# Recognition of an ester cyclase by a nanobody

The target was an ester cyclase from the Terrabacteria group, possibly a single domain of it: MDAHRNKQNLQRLYDEVMNDHRVDAADELITPDRPDHDPNLPPEFTEGREGFKRLFEMFIEAFPDLSFRNEHMVAEGDLVAAHSLMRGTHRGAFMGIPPTGRSFSVYASDVCRFTDDGLISEHWGVFDMGSLMGQLGVSPPDRA

The starting binder was a nanobody (VHH) of 112 residues: EVQLVESGGGLVQAGGSLRLSCVASGITHTLFLMAWYRQPPGNERDWVATIFVAMRYLADSVKGRFTVSRDNAKNTLYLQMNSLEPEDTATYYCWDLTLDIWGQGTLVTVSS

Predicted starting complex, target first:
Amino acid sequence: MDAHRNKQNLQRLYDEVMNDHRVDAADELITPDRPDHDPNLPPEFTEGREGFKRLFEMFIEAFPDLSFRNEHMVAEGDLVAAHSLMRGTHRGAFMGIPPTGRSFSVYASDVCRFTDDGLISEHWGVFDMGSLMGQLGVSPPDRA
Amino acid sequence: EVQLVESGGGLVQAGGSLRLSCVASGITHTLFLMAWYRQPPGNERDWVATIFVAMRYLADSVKGRFTVSRDNAKNTLYLQMNSLEPEDTATYYCWDLTLDIWGQGTLVTVSS
């Protein structure tokens, strides 16, 4: 187990996929069946590597300048946790909401489990969706 | 083949209410990410509401007057429209954002 290598591989995901928007680079970084435990996402975005790609394609379409800056990254065992600053400008439709032209800056947290070969095999994450939507000028949601 | 069919439109006087339905046929999954849009005569489509899992986002122009809901057992999305104003006159469409499919729309006319 190599915590330093796992941290480097998570940084590579941020650099190549999440910041350079090379979504297919995820094929080299994430296992095909990676479960995602983000409580705010529907199943079509949490099921495997393809679910991750679908999620990021939706975000990139809405926020073509989407970027993440890692503020802290720590590792223990086969887990790496990152605390990052997520930014974008609303230039495409997001969840059907027309582009507002407004920018957002929110924190995100990602915890990733790694295989012995350094691939991401499981993910827990959250980001501040409420603050993101508020910064875009969208009124607070009603709950069912 | 998945299809969305809106119904419940019609002519109503200002201050009145209508309930629109959007029935999804051919879907084998739940309706997690759905939206209502409307197109006023001679204008572009405007966003009205989005359901994202448990969350219900509404445009400012309708917040407090409209509610959106989903009945998964019936594969149906609803738009409850209260305190209708002439400015609410439009063809209303539902949209499944995951599948990127639209219904054919239902006309709502609000008379003064």

The site comprised the target's loop and helix from Pro39 to Phe45, a nearby helix bearing Met58, the loop from Met95 to Pro98, the helical Met129 and Met133, and the tail from Val138 to Ala144. The nanobody met it with all three complementarity-determining regions (CDRs) and part of its framework. Residues are numbered sequentially along each chain, not by an antibody scheme. All structures and outcomes below were computed, and none was verified by measurement.

Mutant 1. Thr50Ile+Tyr57Gln was expected to weaken binding greatly. In the starting binder's CDR2, Thr50 lay against the target's Met95 and hydrogen-bonded to its backbone, while Tyr57 rested on the target's Met95, Met133, Val138 and Pro141. Isoleucine has no hydroxyl, and glutamine offers little surface to a nonpolar patch. Either could have been responsible, but the mutant had no reliable pose from which to judge.

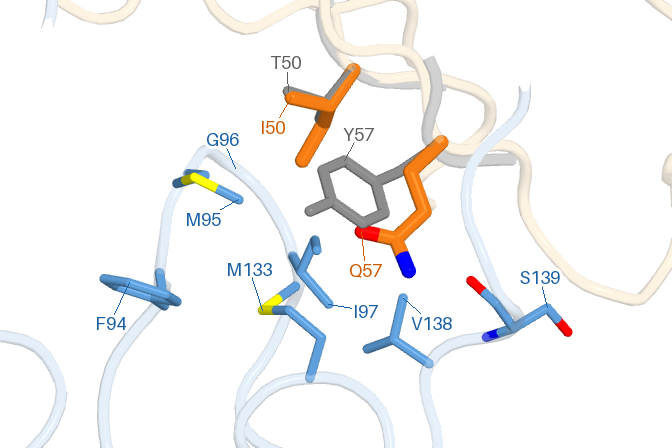
Thr50Ile+Tyr57Gln, laid onto the earlier pose near the target's Met95, Met133 and Val138, with old side chains in gray, new ones in orange and target residues in blue. Only one of the repeated predictions is pictured each time, with dashes for its possible hydrogen bonds; a bond that most other predictions lack is treated as absent in the text.

Mutant 2. For Tyr57Lys+Leu58Tyr, the prediction was much reduced binding. Lysine put a charge in place of the ring that had covered the target's nonpolar patch, and tyrosine enlarged a CDR2 residue that had only grazed the target's Ser139 and Asp142. The complex could not be modelled with confidence. Loss of the ring seemed the likelier cause, although the mutations were not separated.

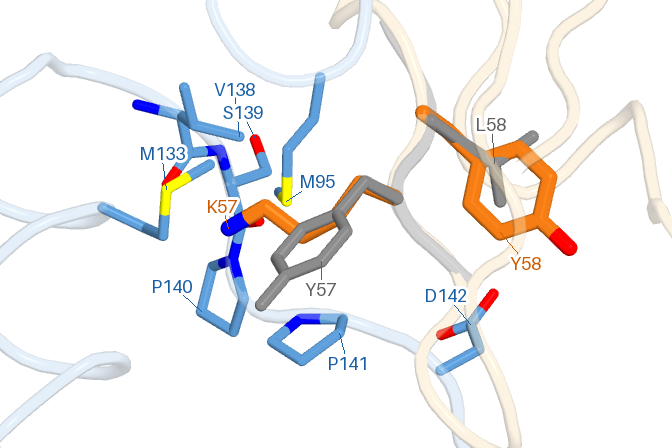
Tyr57Lys+Leu58Tyr, superposed on the earlier pose beside the target's Met95, Met133 and Val138 to Asp142.

Mutant 3. The Phe52Gln+Thr98Glu mutant was likely to bind far less avidly than the best design so far, and its placement was uncertain. Phe52 in CDR2 had packed against the target's Pro42 and Met95, both suited to an aromatic partner. Thr98 in CDR3 had touched and hydrogen-bonded to the target's Glu44. Lost nonpolar packing and repulsion between two glutamates were both plausible explanations.

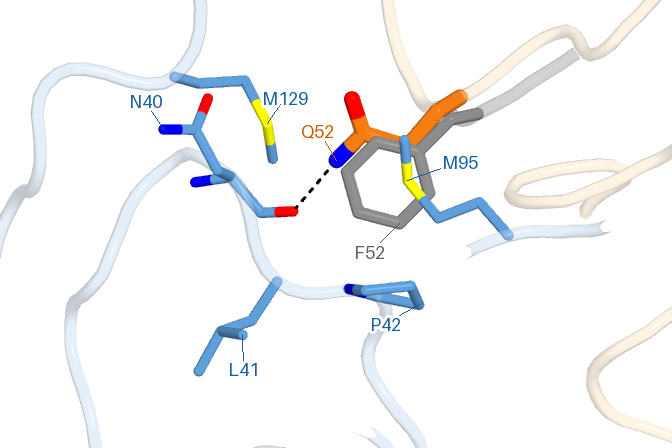
Phe52Gln beside the target's Pro42, Met95 and Met129.

Mutant 4. The predicted consequence of Thr50Glu was severely weakened binding. No dependable pose emerged, and this single mutation showed that a change at position 50 was enough to cause that. Threonine had supplied a compact hydrogen-bonding group at the backbone of the target's Met95. A longer, charged carboxylate presumably could neither reproduce that bond nor sit comfortably against methionine.

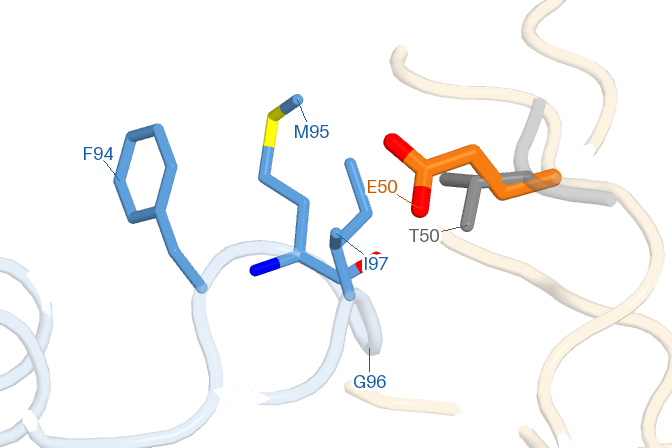
Thr50Glu, placed on the earlier pose next to the target's Phe94 to Ile97.

Mutant 5. The modelled interaction of Val53Ile+Arg56His lost strength against the best design so far. In CDR2, Val53 had touched the target's Pro42, whereas isoleucine touched Asn40 instead. Arg56 had lain along the target's Asp142 and Ala144, with a hydrogen bond from its own backbone to that of Asp142. Histidine lacked this bond and only brushed Pro141 and Asp142. A looser hold on the tail may have accounted for the decline, though the shift at position 53 could have contributed.

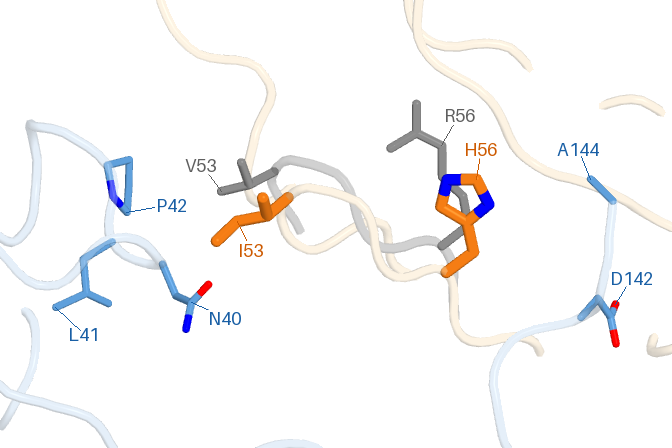
Val53Ile+Arg56His with the target's Asn40 to Pro42, Asp142 and Ala144.

Mutant 6. Carrying Tyr57Arg, the nanobody was probably a much weaker binder than the best design so far. This mutation isolated position 57 and left no credible pose. Arginine is large and has a flat end group, but it is charged and flexible. The methionines, valine and proline on this part of the target apparently needed more than bulk from their partner.

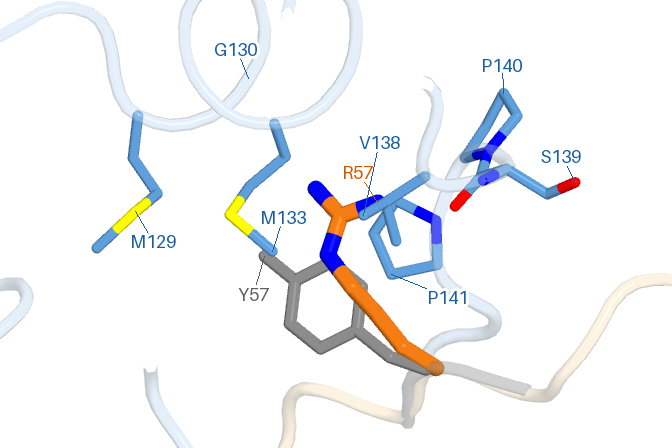
Tyr57Arg, overlaid on the earlier pose near the target's Met133, Val138 and Pro141.

Mutant 7. Phe32Leu+Leu58Ile was expected to leave binding about as it was. Phe32 in CDR1 had covered the target's Pro42 and Pro43, and the smaller leucine kept only Pro42. At binder position 58, isoleucine gave up the marginal contacts with the target's Ser139 and Asp142. These contacts seemed dispensable, at least with both side chains still hydrophobic. The starting design remained the best so far.

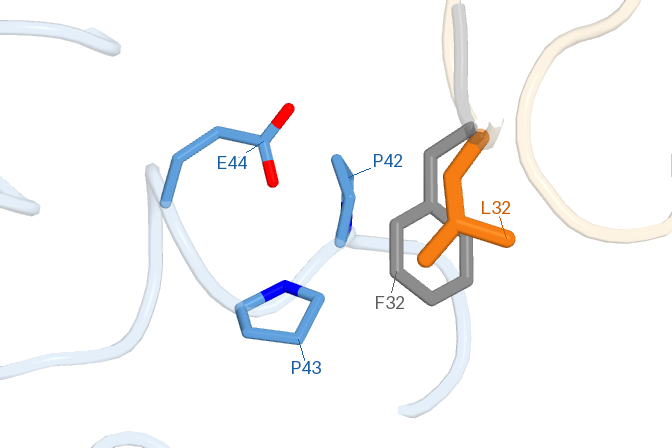
Phe32Leu beside the target's Pro42, Pro43 and Glu44.

Mutant 8. For Arg56Gln+Thr98Met, the prediction was enhanced binding. Gln56 kept the backbone pairing and packing with the target's Asp142 and added a hydrogen bond to the backbone of Arg143. The target's Ala144, previously touched by Arg56, now met the binder's Ile51. Met98 gave up threonine's hydrogen bond to the target's Glu44 but packed against both Glu44 and Phe45. A neutral polar group at the tail and a longer nonpolar one by the helix could each have helped. Both mutations were carried forward.

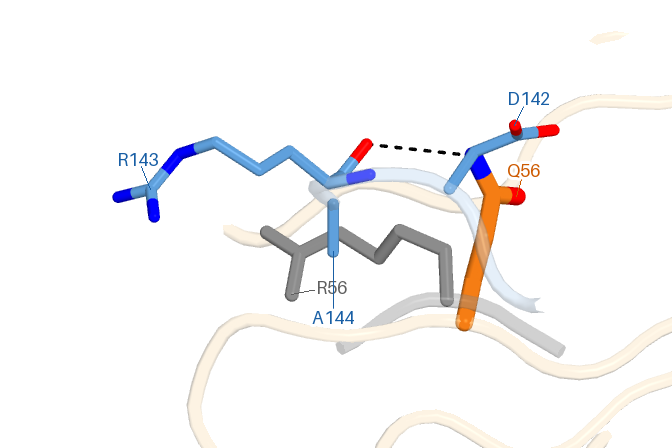
Arg56Gln alongside the target's Asp142, Arg143 and Ala144.

Mutant 9. The Gln56Asn mutant was likely to bind about as well as the best design so far. The shorter amide retained the backbone pairing and packing with the target's Asp142 but lost the bond to Arg143. Elsewhere the binder's Ile51 left the target's Ala144, and its Leu33 reached the target's Phe45. The bond to Arg143 thus appeared to be inessential or readily offset. Gln56 stayed in place.

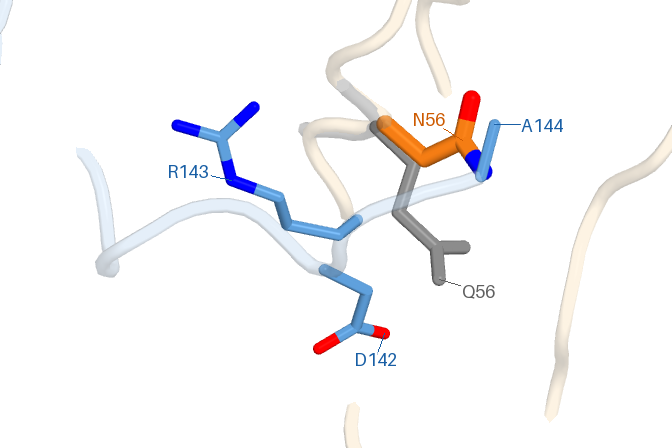
Gln56Asn with the target's tail residues Asp142 to Ala144.

Mutant 10. The predicted consequence of Leu97His was strengthened binding. Leucine at this CDR3 position had touched the target's Met95, whereas histidine lay against the target's Met58. The binder's Trp95 also came onto the target's Gly96, while its Met98 lost Phe45. The gain belonged to this one mutation and may have arisen because the flat ring engaged a further helix, while other binder residues still covered Met95. His97 was carried forward.

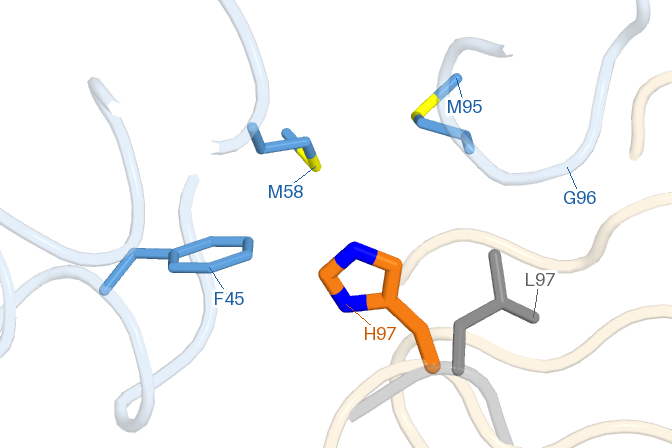
Leu97His among the target's Phe45, Met58, Met95 and Gly96.

Mutant 11. The modelled interaction of Leu33Ile+Ile51Pro was weaker than that of the best design so far. In CDR1, Leu33 had packed against the target's Met95, and isoleucine met Pro42 and Phe45 instead. In CDR2, proline lost the contact of Ile51 with the target's Ala144. The binder's Phe52 gained the target's Met129, but its Val53 lost Pro42. Proline restricts the backbone and lacks an amide hydrogen, so it may have distorted CDR2, although reduced cover of Met95 was also a possible cause.

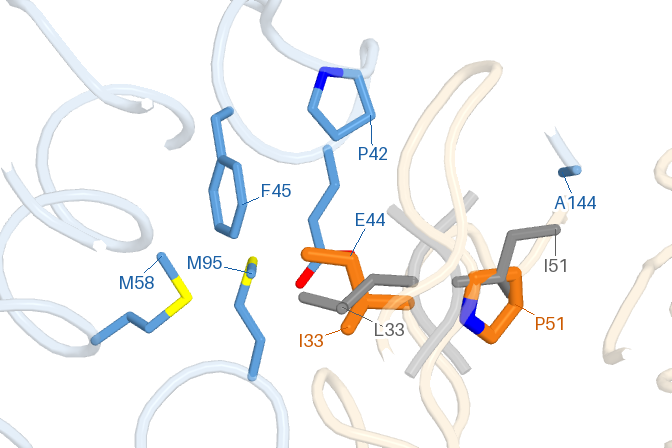
Leu33Ile+Ile51Pro with the target's Pro42, Phe45, Met95 and Ala144.

Mutant 12. Carrying Val53Met+Gln56Ser, the nanobody was probably a stronger binder than the best design so far. Valine had touched only the target's Pro42, whereas the long, flexible methionine stretched along Asn40, Leu41 and Pro42. Serine gave up glutamine's packing on the tail and its bond to Arg143, but kept the backbone pairing with Asp142 and made a further hydrogen bond to that residue's backbone. The binder's Phe52 gained the target's Met129, His97 formed a hydrogen bond to the target's Glu44, and Met55 lost contact with the target's Asp142. The benefit could not be assigned to either mutation alone, and both were carried forward.

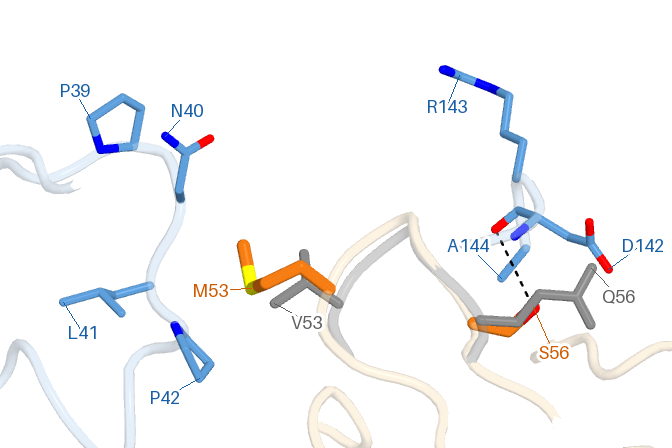
Val53Met+Gln56Ser with the target's Pro39 to Pro42 and Asp142 to Ala144.

Mutant 13. Ser56Met+His97Asn was expected to weaken binding. Met56 preserved the backbone pairing with the target's Asp142 but exchanged serine's additional hydrogen bond for packing. His97 had bonded to the target's Glu44 and lain against Phe45 and Met58, whereas asparagine made no lasting contact. The binder's Phe32 shifted from the target's Pro43 to Glu44 and Phe45, and its Leu33 and Phe52 lost Phe45 and Met129, respectively. Removal of the histidine ring was a plausible cause, though it was not tested alone.

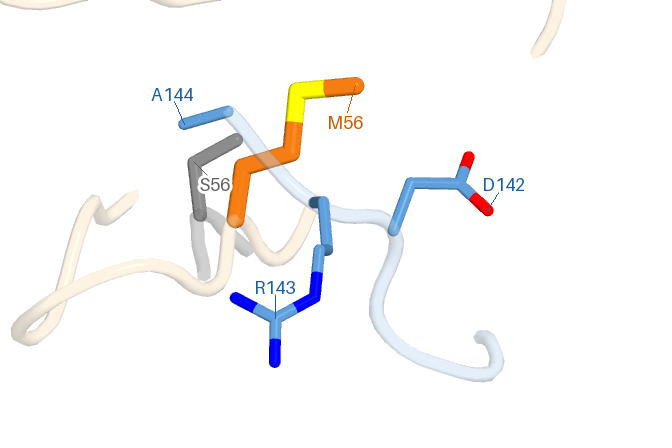
Ser56Met next to the target's Asp142, Arg143 and Ala144.

Mutant 14. For Thr50Leu+Met55Leu, the prediction was sharply reduced binding, with no trustworthy pose. Leucine at position 50 removed the hydroxyl beside the backbone of the target's Met95. At position 55 in CDR2, it introduced a branch where methionine had lain against the target's Pro141 and Arg143. The result agreed with the earlier replacements of Thr50 and therefore said little about position 55.

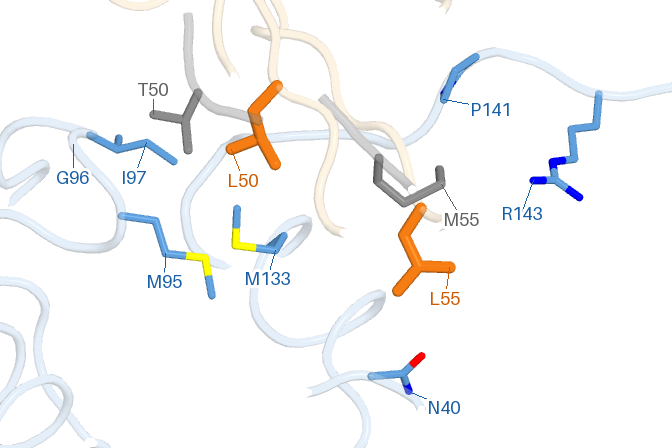
Thr50Leu+Met55Leu near the target's Met95, Gly96, Pro141 and Arg143.

Mutant 15. The Thr50Gly+Phe52Tyr mutant was likely to bind far less avidly than the best design so far, and it could not be placed reliably. Glycine removed the side chain that had packed and bonded at the target's Met95. Tyrosine added a hydroxyl to a ring lying among the target's Pro42, Met95 and Met129. Its effect was unresolved, but Thr50 had now been replaced by larger, smaller and charged residues, always with a large predicted loss.

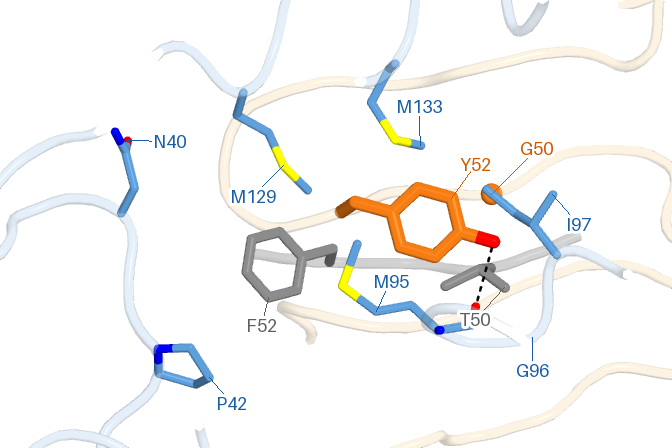
Thr50Gly+Phe52Tyr among the target's Pro42, Met95, Gly96 and Met129.

Mutant 16. The predicted consequence of Thr30Ser+Tyr57Leu was greatly weakened binding. Neither residue at position 30 in CDR1 made steady contact with the target. Leu57 retained tyrosine's contacts with the target's Ile97, Met133 and Val138 but fell short of Pro141. The binder's Met55 also left Pro141 and gained Met129, its Ile51 lost the target's Ala144, and its Ala54 lost a backbone hydrogen bond to Ala144. Hydrophobicity alone therefore seemed insufficient at position 57, where the tyrosine ring may have held the tail against CDR2.

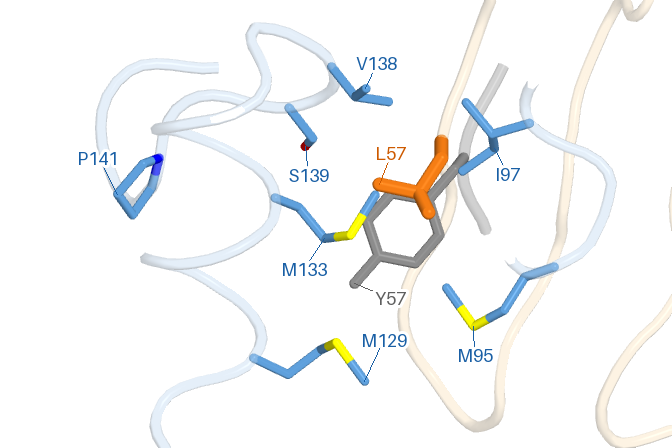
Tyr57Leu beside the target's Ile97, Met133, Val138 and Pro141.

The best design overall was mutant 12, which differed from the start by Val53Met+Arg56Ser+Leu97His+Thr98Met. It had a confidently modelled interface and was predicted to bind far better than the starting nanobody.

Its sequence was: EVQLVESGGGLVQAGGSLRLSCVASGITHTLFLMAWYRQPPGNERDWVATIFMAMSYLADSVKGRFTVSRDNAKNTLYLQMNSLEPEDTATYYCWDHMLDIWGQGTLVTVSS

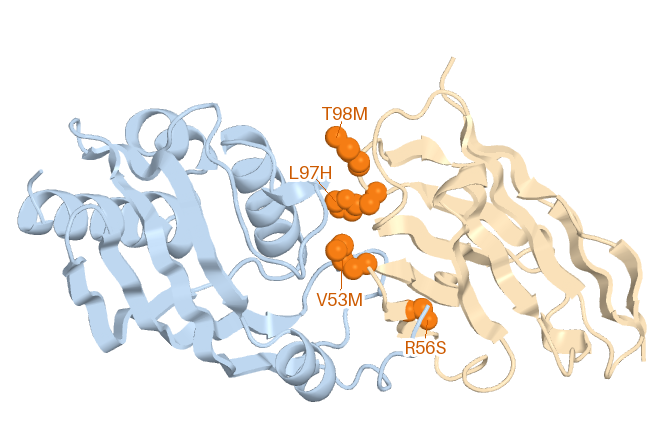
The whole final complex, with the target in pale blue, the binder in pale orange and the side chains that differ from the start as orange spheres.

For this target, the predictions favored a CDR2 built around Thr50, small and able to hydrogen-bond to the backbone of the target's Met95, and Tyr57, broad enough to span the target's Ile97, Met133, Val138 and Pro141. Phe52 supplied a nonpolar ring between Pro42, Met95 and Met129, though it was never varied alone. The framework's Tyr37 and Trp47 met the target's Gly96 loop, and its Asp60 and Lys63 met the tail, but none of these was tested.

Around this core, the favored design paired its backbone with the target's tail at binder positions 54 and 56, with a neutral polar side chain at 56. It placed histidine at 97, toward the target's Glu44, Phase45 and Met58, and methionines at 53 and 98, each of which arrived with a second mutation. Binder positions 32 and 58 tolerated conservative hydrophobic changes. The predictions argued most strongly against replacing Thr50 or Tyr57, with glutamate at 50 and arginine at 57 each sufficient for a large loss. Paired mutants also cast doubt on proline at 51, glutamine at 52, histidine at 56, asparagine at 97 and an acidic residue at 98 facing the target's Glu44.